The surface that this nanobody covers on a hydratase from the Rhizobium/Agrobacterium group has three main parts: a helix with charged side chains and the loop following it, a turn between two strands, and a second helix bearing aromatic residues. The structures and binding effects described here are all computed by a model, not measured.

Target: MNQTQTMPHSMLVDRLVDAMRSGSVIEKDGLSEPEAGAFYAVQSAVTSALGIELGGYKFSIREGVLIGAPLLFVSRQPESGFESEIKVEIELALVLGQDLPVRSEGYSRGEVLEAIESVHIGVELVRTRYVGGAGSSLGLLLADCMSNVGYLVGPELDRALLDEGADLGHLRLENEGRVLFDGAAVHPDGDVLKSVVRSANEGLPMGGHLKRGQVLTTGTLSGAPVIEKPSHFTTKLGGQSFEVKLKTA

Starting nanobody: QVQLQESGGGLVQAGGSLRLSCTASGRTLRIVSTGWFRQAPGKDREFVAAISRIGGDTDNAGSVKGRFTISRDNAKNTVYLQMNSLKPEDTAVYYCAAVVLDPRGYYLLEYYWGQGTQVTVSS

Structure prediction before any mutation:
Amino acid sequence: MNQTQTMPHSMLVDRLVDAMRSGSVIEKDGLSEPEAGAFYAVQSAVTSALGIELGGYKFSIREGVLIGAPLLFVSRQPESGFESEIKVEIELALVLGQDLPVRSEGYSRGEVLEAIESVHIGVELVRTRYVGGAGSSLGLLLADCMSNVGYLVGPELDRALLDEGADLGHLRLENEGRVLFDGAAVHPDGDVLKSVVRSANEGLPMGGHLKRGQVLTTGTLSGAPVIEKPSHFTTKLGGQSFEVKLKTA
Amino acid sequence: QVQLQESGGGLVQAGGSLRLSCTASGRTLRIVSTGWFRQAPGKDREFVAAISRIGGDTDNAGSVKGRFTISRDNAKNTVYLQMNSLKPEDTAVYYCAAVVLDPRGYYLLEYYWGQGTQVTVSS
């Protein structure tokens, strides 16, 4: 029998897991929002019940506090399924080359930089699994793994982009001739490694530590423009070009 | 449970300085970060600054950037807020707040709060 009936928020967990497997959305009316203190316990219950190997993490810093979620569906293929309209976030995908267990003396930025194996164009596919969205509820947002429905690792970029103060250059994002973003690539934290250094030193918000092979993504460079139909889009960043096809399943 | 005790508030003239302290005591909960929030009369509580316990990474609200500096002394379980070039609009109750880990290592995003210390900046 289903053990989720004996856990706090078990109905929310069950419905989110079903939605994550099927690509569908759920009605949040009648579901209780996770309370403070339970946010990551609920997220952990969702990801554990989903039962897949997690490919990495997305992070954000809000009022001095690191928050995050696992990346559920990391792929190196330049394609993804299309179930309904989707937001596209162009980011830097950082591939970790060694474990960074939490330690009392901490890590310098330089030590974390040395632990990064490679940097790539990253494409996060974002869609809330709640009809009508999560609203202002952080608990619902974290339970939904911050709306992460896919993450595509694209061409490798020059490691110099990870240097403190680096100019990330120009970013262009087009969807079948329509320009979705065209401007300077500006990282929301200022420093592309800030959330990674924070996570290495403070530990992961959902427990544990950063491990070799994980993909770390730390914020959109492009906003989150919407693609409303199956189509393709192209990202140009750092002298590289990444074409992605969104196709019906 | 973590207990947070603020000190260092008071009355100061515009352009002056104060140093707030926040000392953590009590149970051995693992603090991840400690920060300061403030609340002026009739306004919402707003973020001021935070510092991580291990790495010492800091964040400052834009309104205080360049004037306030947060620092820590882990041996004393104390976080400091150095407030320079104070303005009348900095007048508020300043609250220390901490984020801790639960026994499973998850961030408890339920803040532990101090009782607050009054800062009054006269023109």
């Amino acid at each position: 029998m289903n053990q989720t009936q004996t856990m706090p928020h078990s109905m929310l967990v069950d419905r989110l897991v079903d939605a994550m497997r099927s690509g569908s959305v759920i009605e949040k009316d009648g579901l209780s929002e996770p309370e403070a203190g339970a946010f990551y316990a609920v997220q952990s219950a969702v990801t554990s019940a989903l039962g897949i190997e997690l490919g990495g993490y997305k992070f954000s810093i809000r009022e001095g506090v690191l928050i995050g979620a696992p990346l559920l569906f990391v792929s190196r293929q330049p394609e993804s399924g299309f179930e309904s309209e989707i937001k596209v976030e162009i980011e830097l995908a950082l591939v970790l080359g060694q474990d960074l267990p939490v330690r009392s003396e901490g890590y310098s930025r330089g030590e974390v930089l040395e632990a990064i194996e490679s940097v790539h164009i990253g494409v996060e596919l974002v869609r809330t699994r709640y009809v009508g969205g999560a609203g202002s509820s952080l608990g619902l947002l974290l339970a939904d793994c911050m709306s992460n429905v896919g993450y595509l690792v694209g061409p490798e970029l020059d490691r110099a982009l990870l240097d403190e103060g680096a100019d990330l250059g120009h970013l262009r994002l087009e969807n079948e001739g329509r320009v979705l973003f065209d401007g300077a690539a500006v990282h929301p934290d200022g420093d592309v490694l800030k959330s990674v250094v924070r996570s290495a030193n403070e530990g992961l918000p959902m427990g544990g530590h950063l491990k070799r092979g994980q993909v770390l993504t730390t914020g959109t460079l492009s906003g989150a423009p919407v693609i409303e139909k199956p189509s393709h889009f192209t990202t140009k960043l750092g002298g590289q070009s990444f074409e992605v096809k969104l196709k019906t399943a | 449970q973590v207990q947070l005790q603020e000190s260092g508030g008071g009355l100061v003239q515009a352009g002056g300085s104060l140093r707030l302290s926040c000392t953590a005591s009590g149970r051995t909960l693992r603090i991840v970060s400690t920060g300061w929030f403030r609340q002026a009369p009739g306004k919402d509580r707003e973020f001021v600054a935070a510092i991580s316990r291990i790495g010492g990474d800091t964040d400052n609200a834009g309104s205080v950037k360049g004037r306030f500096t947060i620092s820590r002394d882990n041996a004393k379980n104390t976080v400091y807020l150095q407030m320079n070039s104070l303005k009348p609009e900095d007048t508020a109750v300043y609250y220390c707040a901490a984020v801790v880990l639960d026994p499973r290592g998850y961030y408890l995003l339920e803040y532990y709060w101090g009782q607050g210390t009054q800062v009054t900046v006269s023109s």

Both chains are numbered sequentially, without an antibody numbering scheme. The binder's CDR2 faces target Lys194, Arg198, Asn201 and Glu202 on the charged helix, while its framework residues Phe37 and Phe47 cover the turn at target Glu63 and Gly64. CDR3 lies across the aromatic helix and the loop around target Pro205. Each mutant is made from the best design so far, the baseline, and compared with it.

The first mutant is D57P+L109F. Binder Asp57 in CDR2 forms salt bridges with target Lys194 and Arg198, and Leu109 in CDR3 rests against target Phe39 and Tyr40. The pair is predicted to diminish binding. Phe109 trades Tyr40 for target Val65, Ile67 and Leu138. Pro57 touches the helix but cannot pair with its charges, and binder Asp59 also loses its salt bridge to Arg198. Lost charge pairing may be the cost, though the two changes cannot be separated.

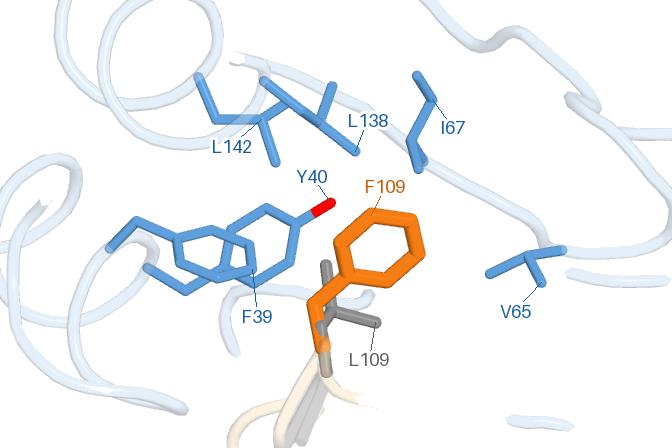
L109F near target Phe39, Tyr40, Val65, Ile67 and Leu138, with the old side chain gray, the new one orange and target residues blue. Each close-up shows one of several predicted models, with close polar atoms joined by dashes; the text goes by what most predictions agree on, which may be fewer bonds.

D57R+L109E alters the same salt-bridging aspartate and nonpolar leucine. Predicted affinity falls sharply, and the model finds no reliable placement for the binder. Plausibly, one change sets a positive charge against a basic patch while the other pushes a carboxylate into hydrophobic surroundings.

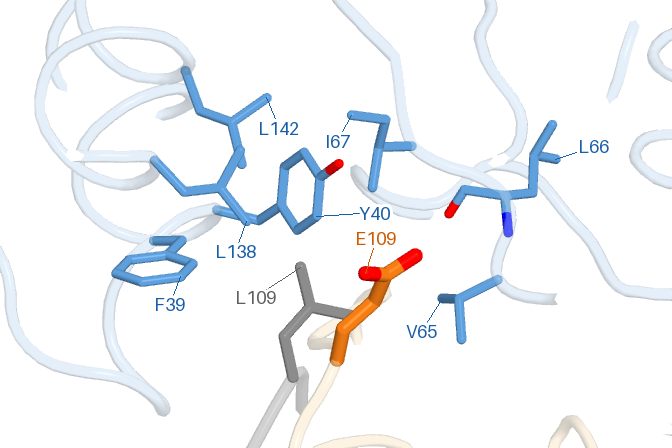
L109E laid onto the earlier design's pose, near target Phe39, Tyr40 and Val65.

L101R changes a CDR3 leucine that has no consistent contact with the target. The calculation favors it, and it becomes the baseline. Arg101 hydrogen-bonds to the backbone of target Glu202. Helix ends expose carbonyl oxygens, and a long hydrogen-bond donor probably suits this one.

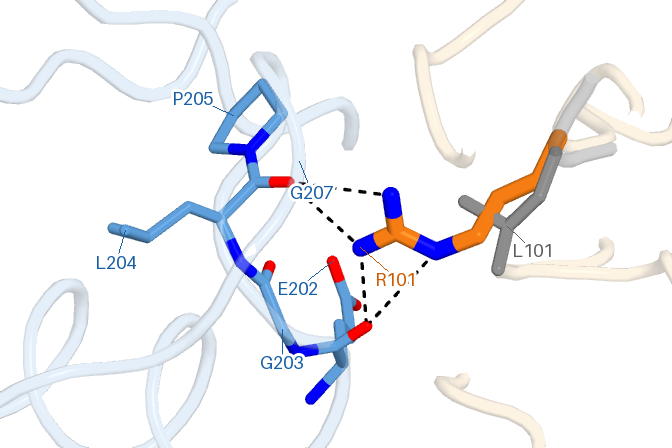
L101R beside target Glu202, Gly203, Leu204 and Pro205.

Next, D57R alone replaces the aspartate facing target Lys194 and Arg198. It is strongly disfavored by the calculation. Arg57 touches target Val197 and Arg198 and hydrogen-bonds to the backbone of target Tyr107, but the salt bridges are gone. Charge reversal beside these basic residues therefore seems sufficient for a large predicted loss.

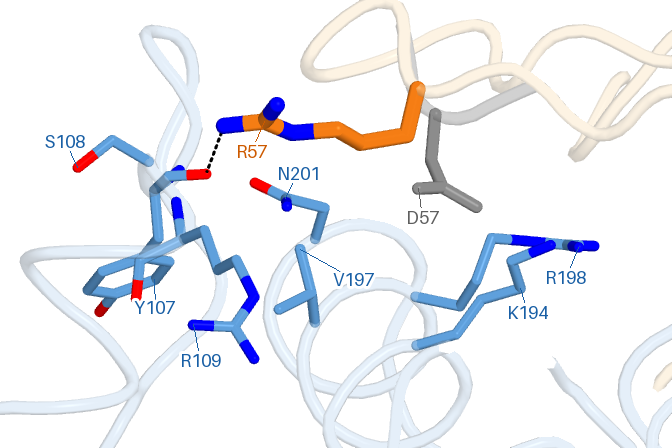
D57R among target Tyr107, Lys194, Val197 and Arg198.

D102Y concerns another CDR3 residue without a steady partner on the target. Predicted affinity falls. Tyr102 finds no partner either, while binder Phe47 and Ala50 leave target Gly64 and other contacts rearrange. The effect appears indirect, and the contacts do not clearly explain it.

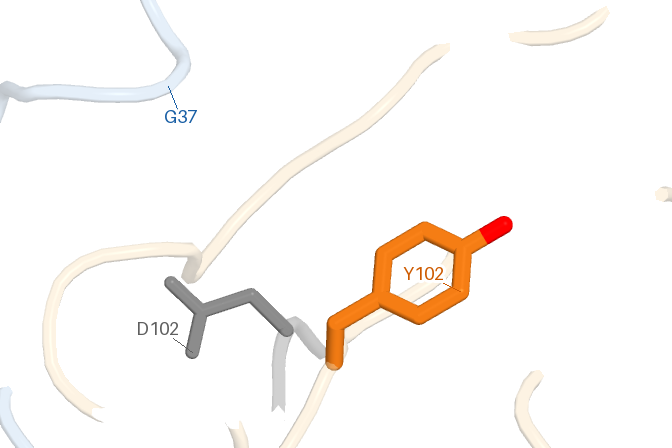
D102Y with target Gly37.

In I54T+R101V, the binder gives up the contact of CDR2 Ile54 with target Asn201 and the hydrogen bond from Arg101. Predicted affinity holds about level, so the baseline stays. Val101 has no lasting contact, but Thr54 and binder Arg53 make backbone hydrogen bonds to target Glu202. These may offset the loss, suggesting that the helix end can be engaged in more than one way.

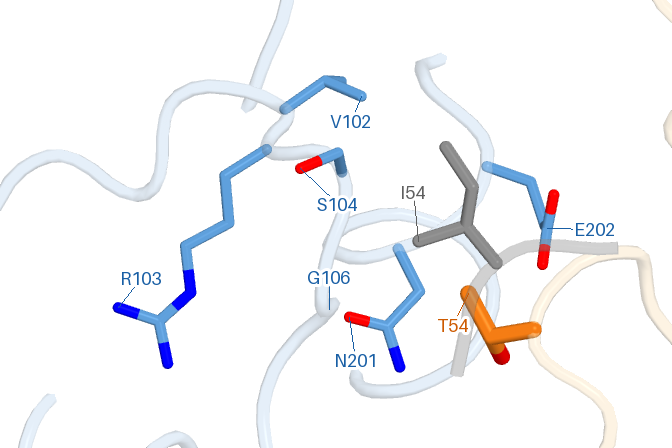
I54T near target Arg103, Ser104, Asn201 and Glu202.

T58Y+L108H changes CDR2 Thr58, whose backbone hydrogen-bonds to target Lys194, and CDR3 Leu108, which grazes target Gly37. The calculation shows no real preference, and neither change is kept. Tyr58 retains the bond, as expected of a main-chain interaction. His108 lies against target Ala36 and Gly37, apparently a tolerant edge of the site.

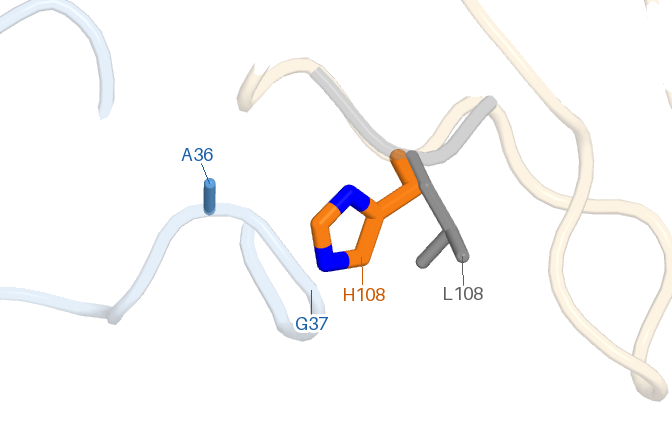
L108H beside target Ala36 and Gly37.

D59E lengthens a CDR2 aspartate that touches target Lys194 and hydrogen-bonds to the backbone of Gly64. The predicted effect is negligible, and Asp59 stays. Glu59 gains a salt bridge to Lys194 and a contact with target Ile61 but drops the Gly64 bond, probably an even exchange.

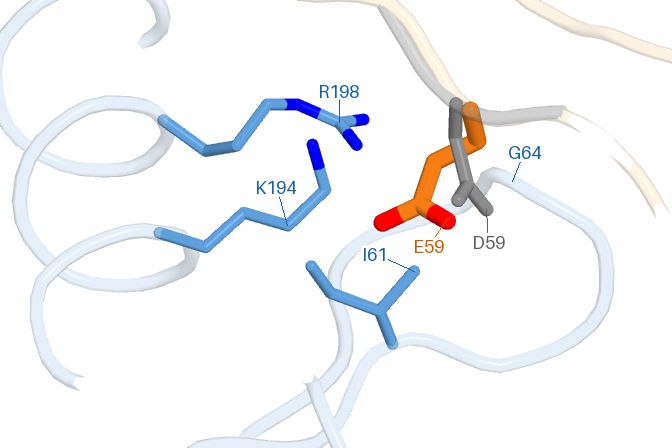
D59E among target Ile61, Gly64, Lys194 and Arg198.

I54E+L109W replaces the binder's isoleucine against target Asn201 and its leucine against target Phe39 and Tyr40. Together they are predicted to diminish binding greatly. Glu54 still touches Asn201. Trp109, like Phe109 earlier, leaves Tyr40 and reaches toward Val65, Ile67 and Leu138, and binder Ser52 loses its hydrogen bonds to the charged helix. The large ring may displace the binder, or the new acid may be repelled by target Glu202.

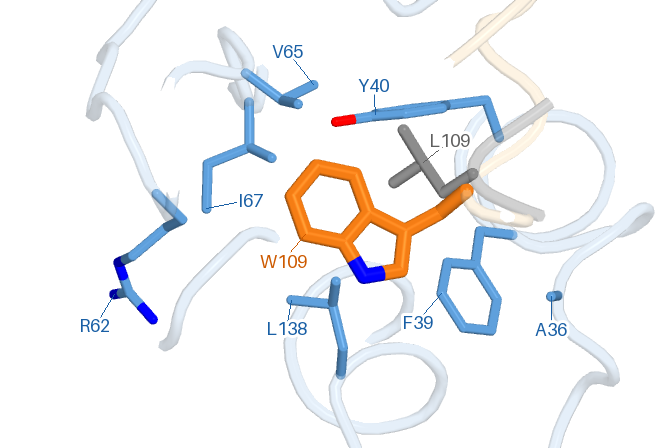
L109W among target Phe39, Arg62, Val65, Ile67 and Leu138.

A50S adds a hydroxyl to the CDR2 alanine sitting against target Gly64. Predicted affinity is essentially unchanged, and the alanine remains. Ser50 hydrogen-bonds to the Gly64 backbone, a gain that may only repay the cost of removing water from the hydroxyl.

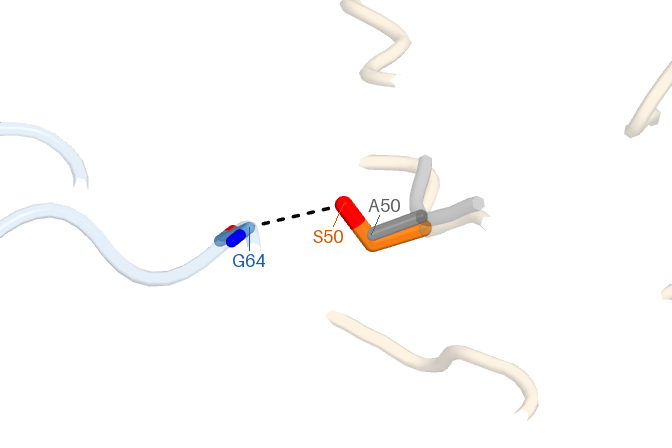
A50S beside target Gly64.

A50Y+G55T changes that same alanine and CDR2 Gly55, which lightly brushes target Gly106 and Asn201. The calculation disfavors this mutant by a wide margin. Tyr50 reaches target Arg198 and hydrogen-bonds to Glu202, and Thr55 meets Asn201. However, binder Ser52, Ile54 and Asp57 all lose contacts with the helix, so added bulk at either position may be prying CDR2 away.

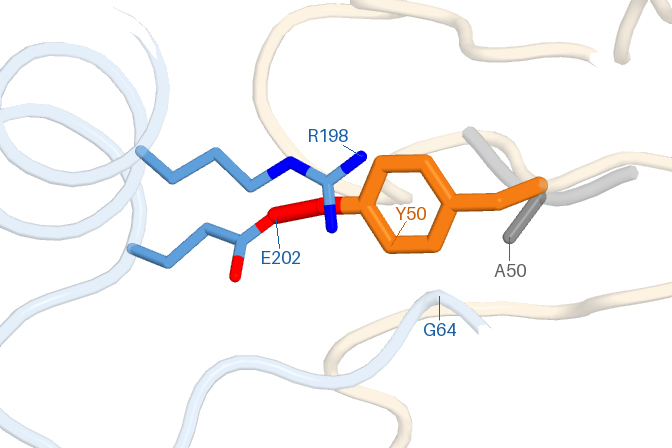
A50Y with target Gly64, Arg198 and Glu202.

In S52H+G105Q, the outgoing residues are CDR2 Ser52, hydrogen-bonded to target Arg198 and Glu202, and CDR3 Gly105, which skims the loop around target Pro205. Predicted affinity falls steeply. His52 keeps those bonds and adds one to the Gly64 backbone, while Gln105 makes no steady contact. The binder shifts, and its Ala50, Asp57 and Val99 lose contacts. Crowding at 52 or loss of the flexible glycine could be responsible.

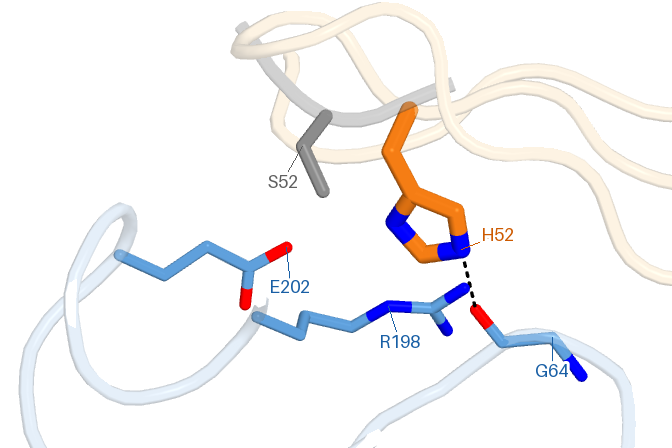
S52H with target Gly64, Arg198 and Glu202.

S33V+Y107L involves CDR1 Ser33, in marginal contact with target Gly64 and Glu202, and CDR3 Tyr107, which lies against target Tyr40, Leu66 and Pro205 and hydrogen-bonds to Glu202. The pair is predicted to boost binding and becomes the baseline. Val33 still makes only light contact. Leu107 gives up Leu66 and Glu202 but keeps Tyr40, Pro205 and a main-chain hydrogen bond with Pro205. The tyrosine hydroxyl thus appears dispensable, although the contacts do not reveal which change brings the gain.

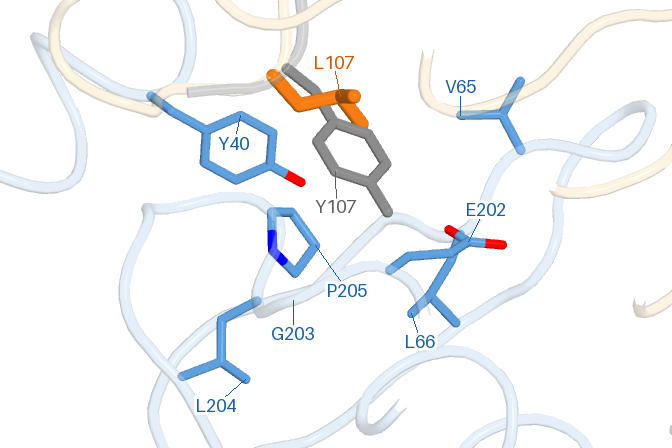
Y107L among target Tyr40, Leu66, Glu202 and Pro205.

L107P replaces this new leucine, which touches target Tyr40 and shares the main-chain bond with Pro205. It is disfavored by the calculation. Pro107 still touches both residues, but the bond disappears, and binder Ser52 parts from target Glu202. Proline has no amide hydrogen to donate, which likely explains why it fares worse than leucine.

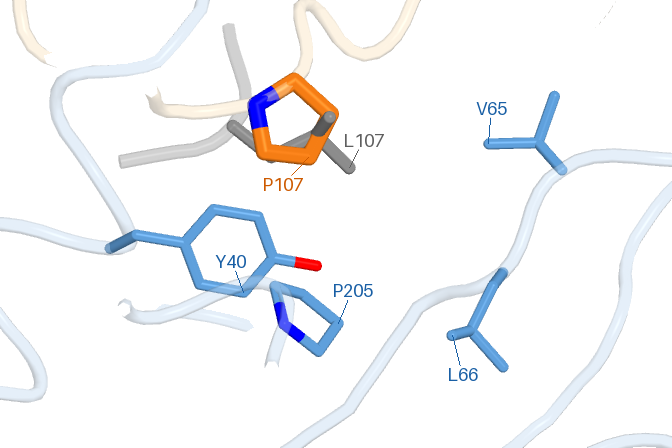
L107P near target Tyr40 and Pro205.

S52A removes the CDR2 hydroxyl that hydrogen-bonds to target Glu202. Predicted affinity hardly moves, and Ser52 is retained. Ala52 rests against target Arg198, and binder Asp59 gains a salt bridge to that arginine as several Gly64 contacts lapse. Small size may matter more here than the hydroxyl.

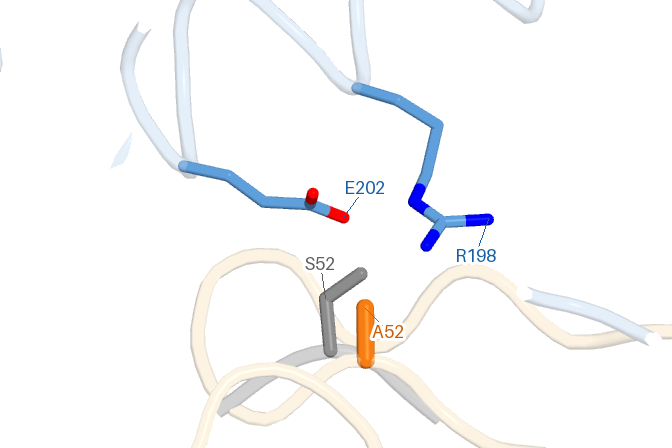
S52A beside target Arg198 and Glu202.

The best design overall is S33V+L101R+Y107L. It has a confidently modelled interface, and its predicted affinity is far above that of the starting nanobody.

Final nanobody: QVQLQESGGGLVQAGGSLRLSCTASGRTLRIVVTGWFRQAPGKDREFVAAISRIGGDTDNAGSVKGRFTISRDNAKNTVYLQMNSLKPEDTAVYYCAAVVRDPRGYLLLEYYWGQGTQVTVSS

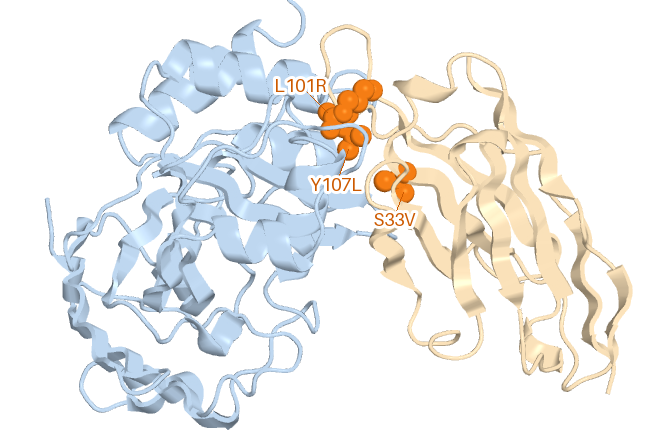
The final complex, with the target pale blue, the binder pale orange and side chains that differ from the start as orange spheres.

For this target, the predictions favor acidic binder residues at 57 and 59, facing the basic part of the charged helix, even though their salt bridges come and go between models. They favor small residues at 50 and 52, beside the Gly64 turn, and hydrogen-bond donors at the helix end, where binder Arg101 reaches the backbone of target Glu202, Gly203 and Leu204. At 107 they favor leucine, alongside Val33, with its backbone free to bond to target Pro205. Binder Phe37 and Phe47 cover the turn, and Tyr106 and Leu109 hold the aromatic helix, though none of these is varied alone.

The calculation disfavors arginine at 57, tyrosine at 102 and proline at 107. Larger residues at 50, 52, 55 or 105, glutamate at 54, and aromatic or acidic residues at 109 also warrant caution, on the weaker evidence of paired changes. Extra contacts by one side chain bring no predicted benefit in the mutants where its neighbors lose theirs.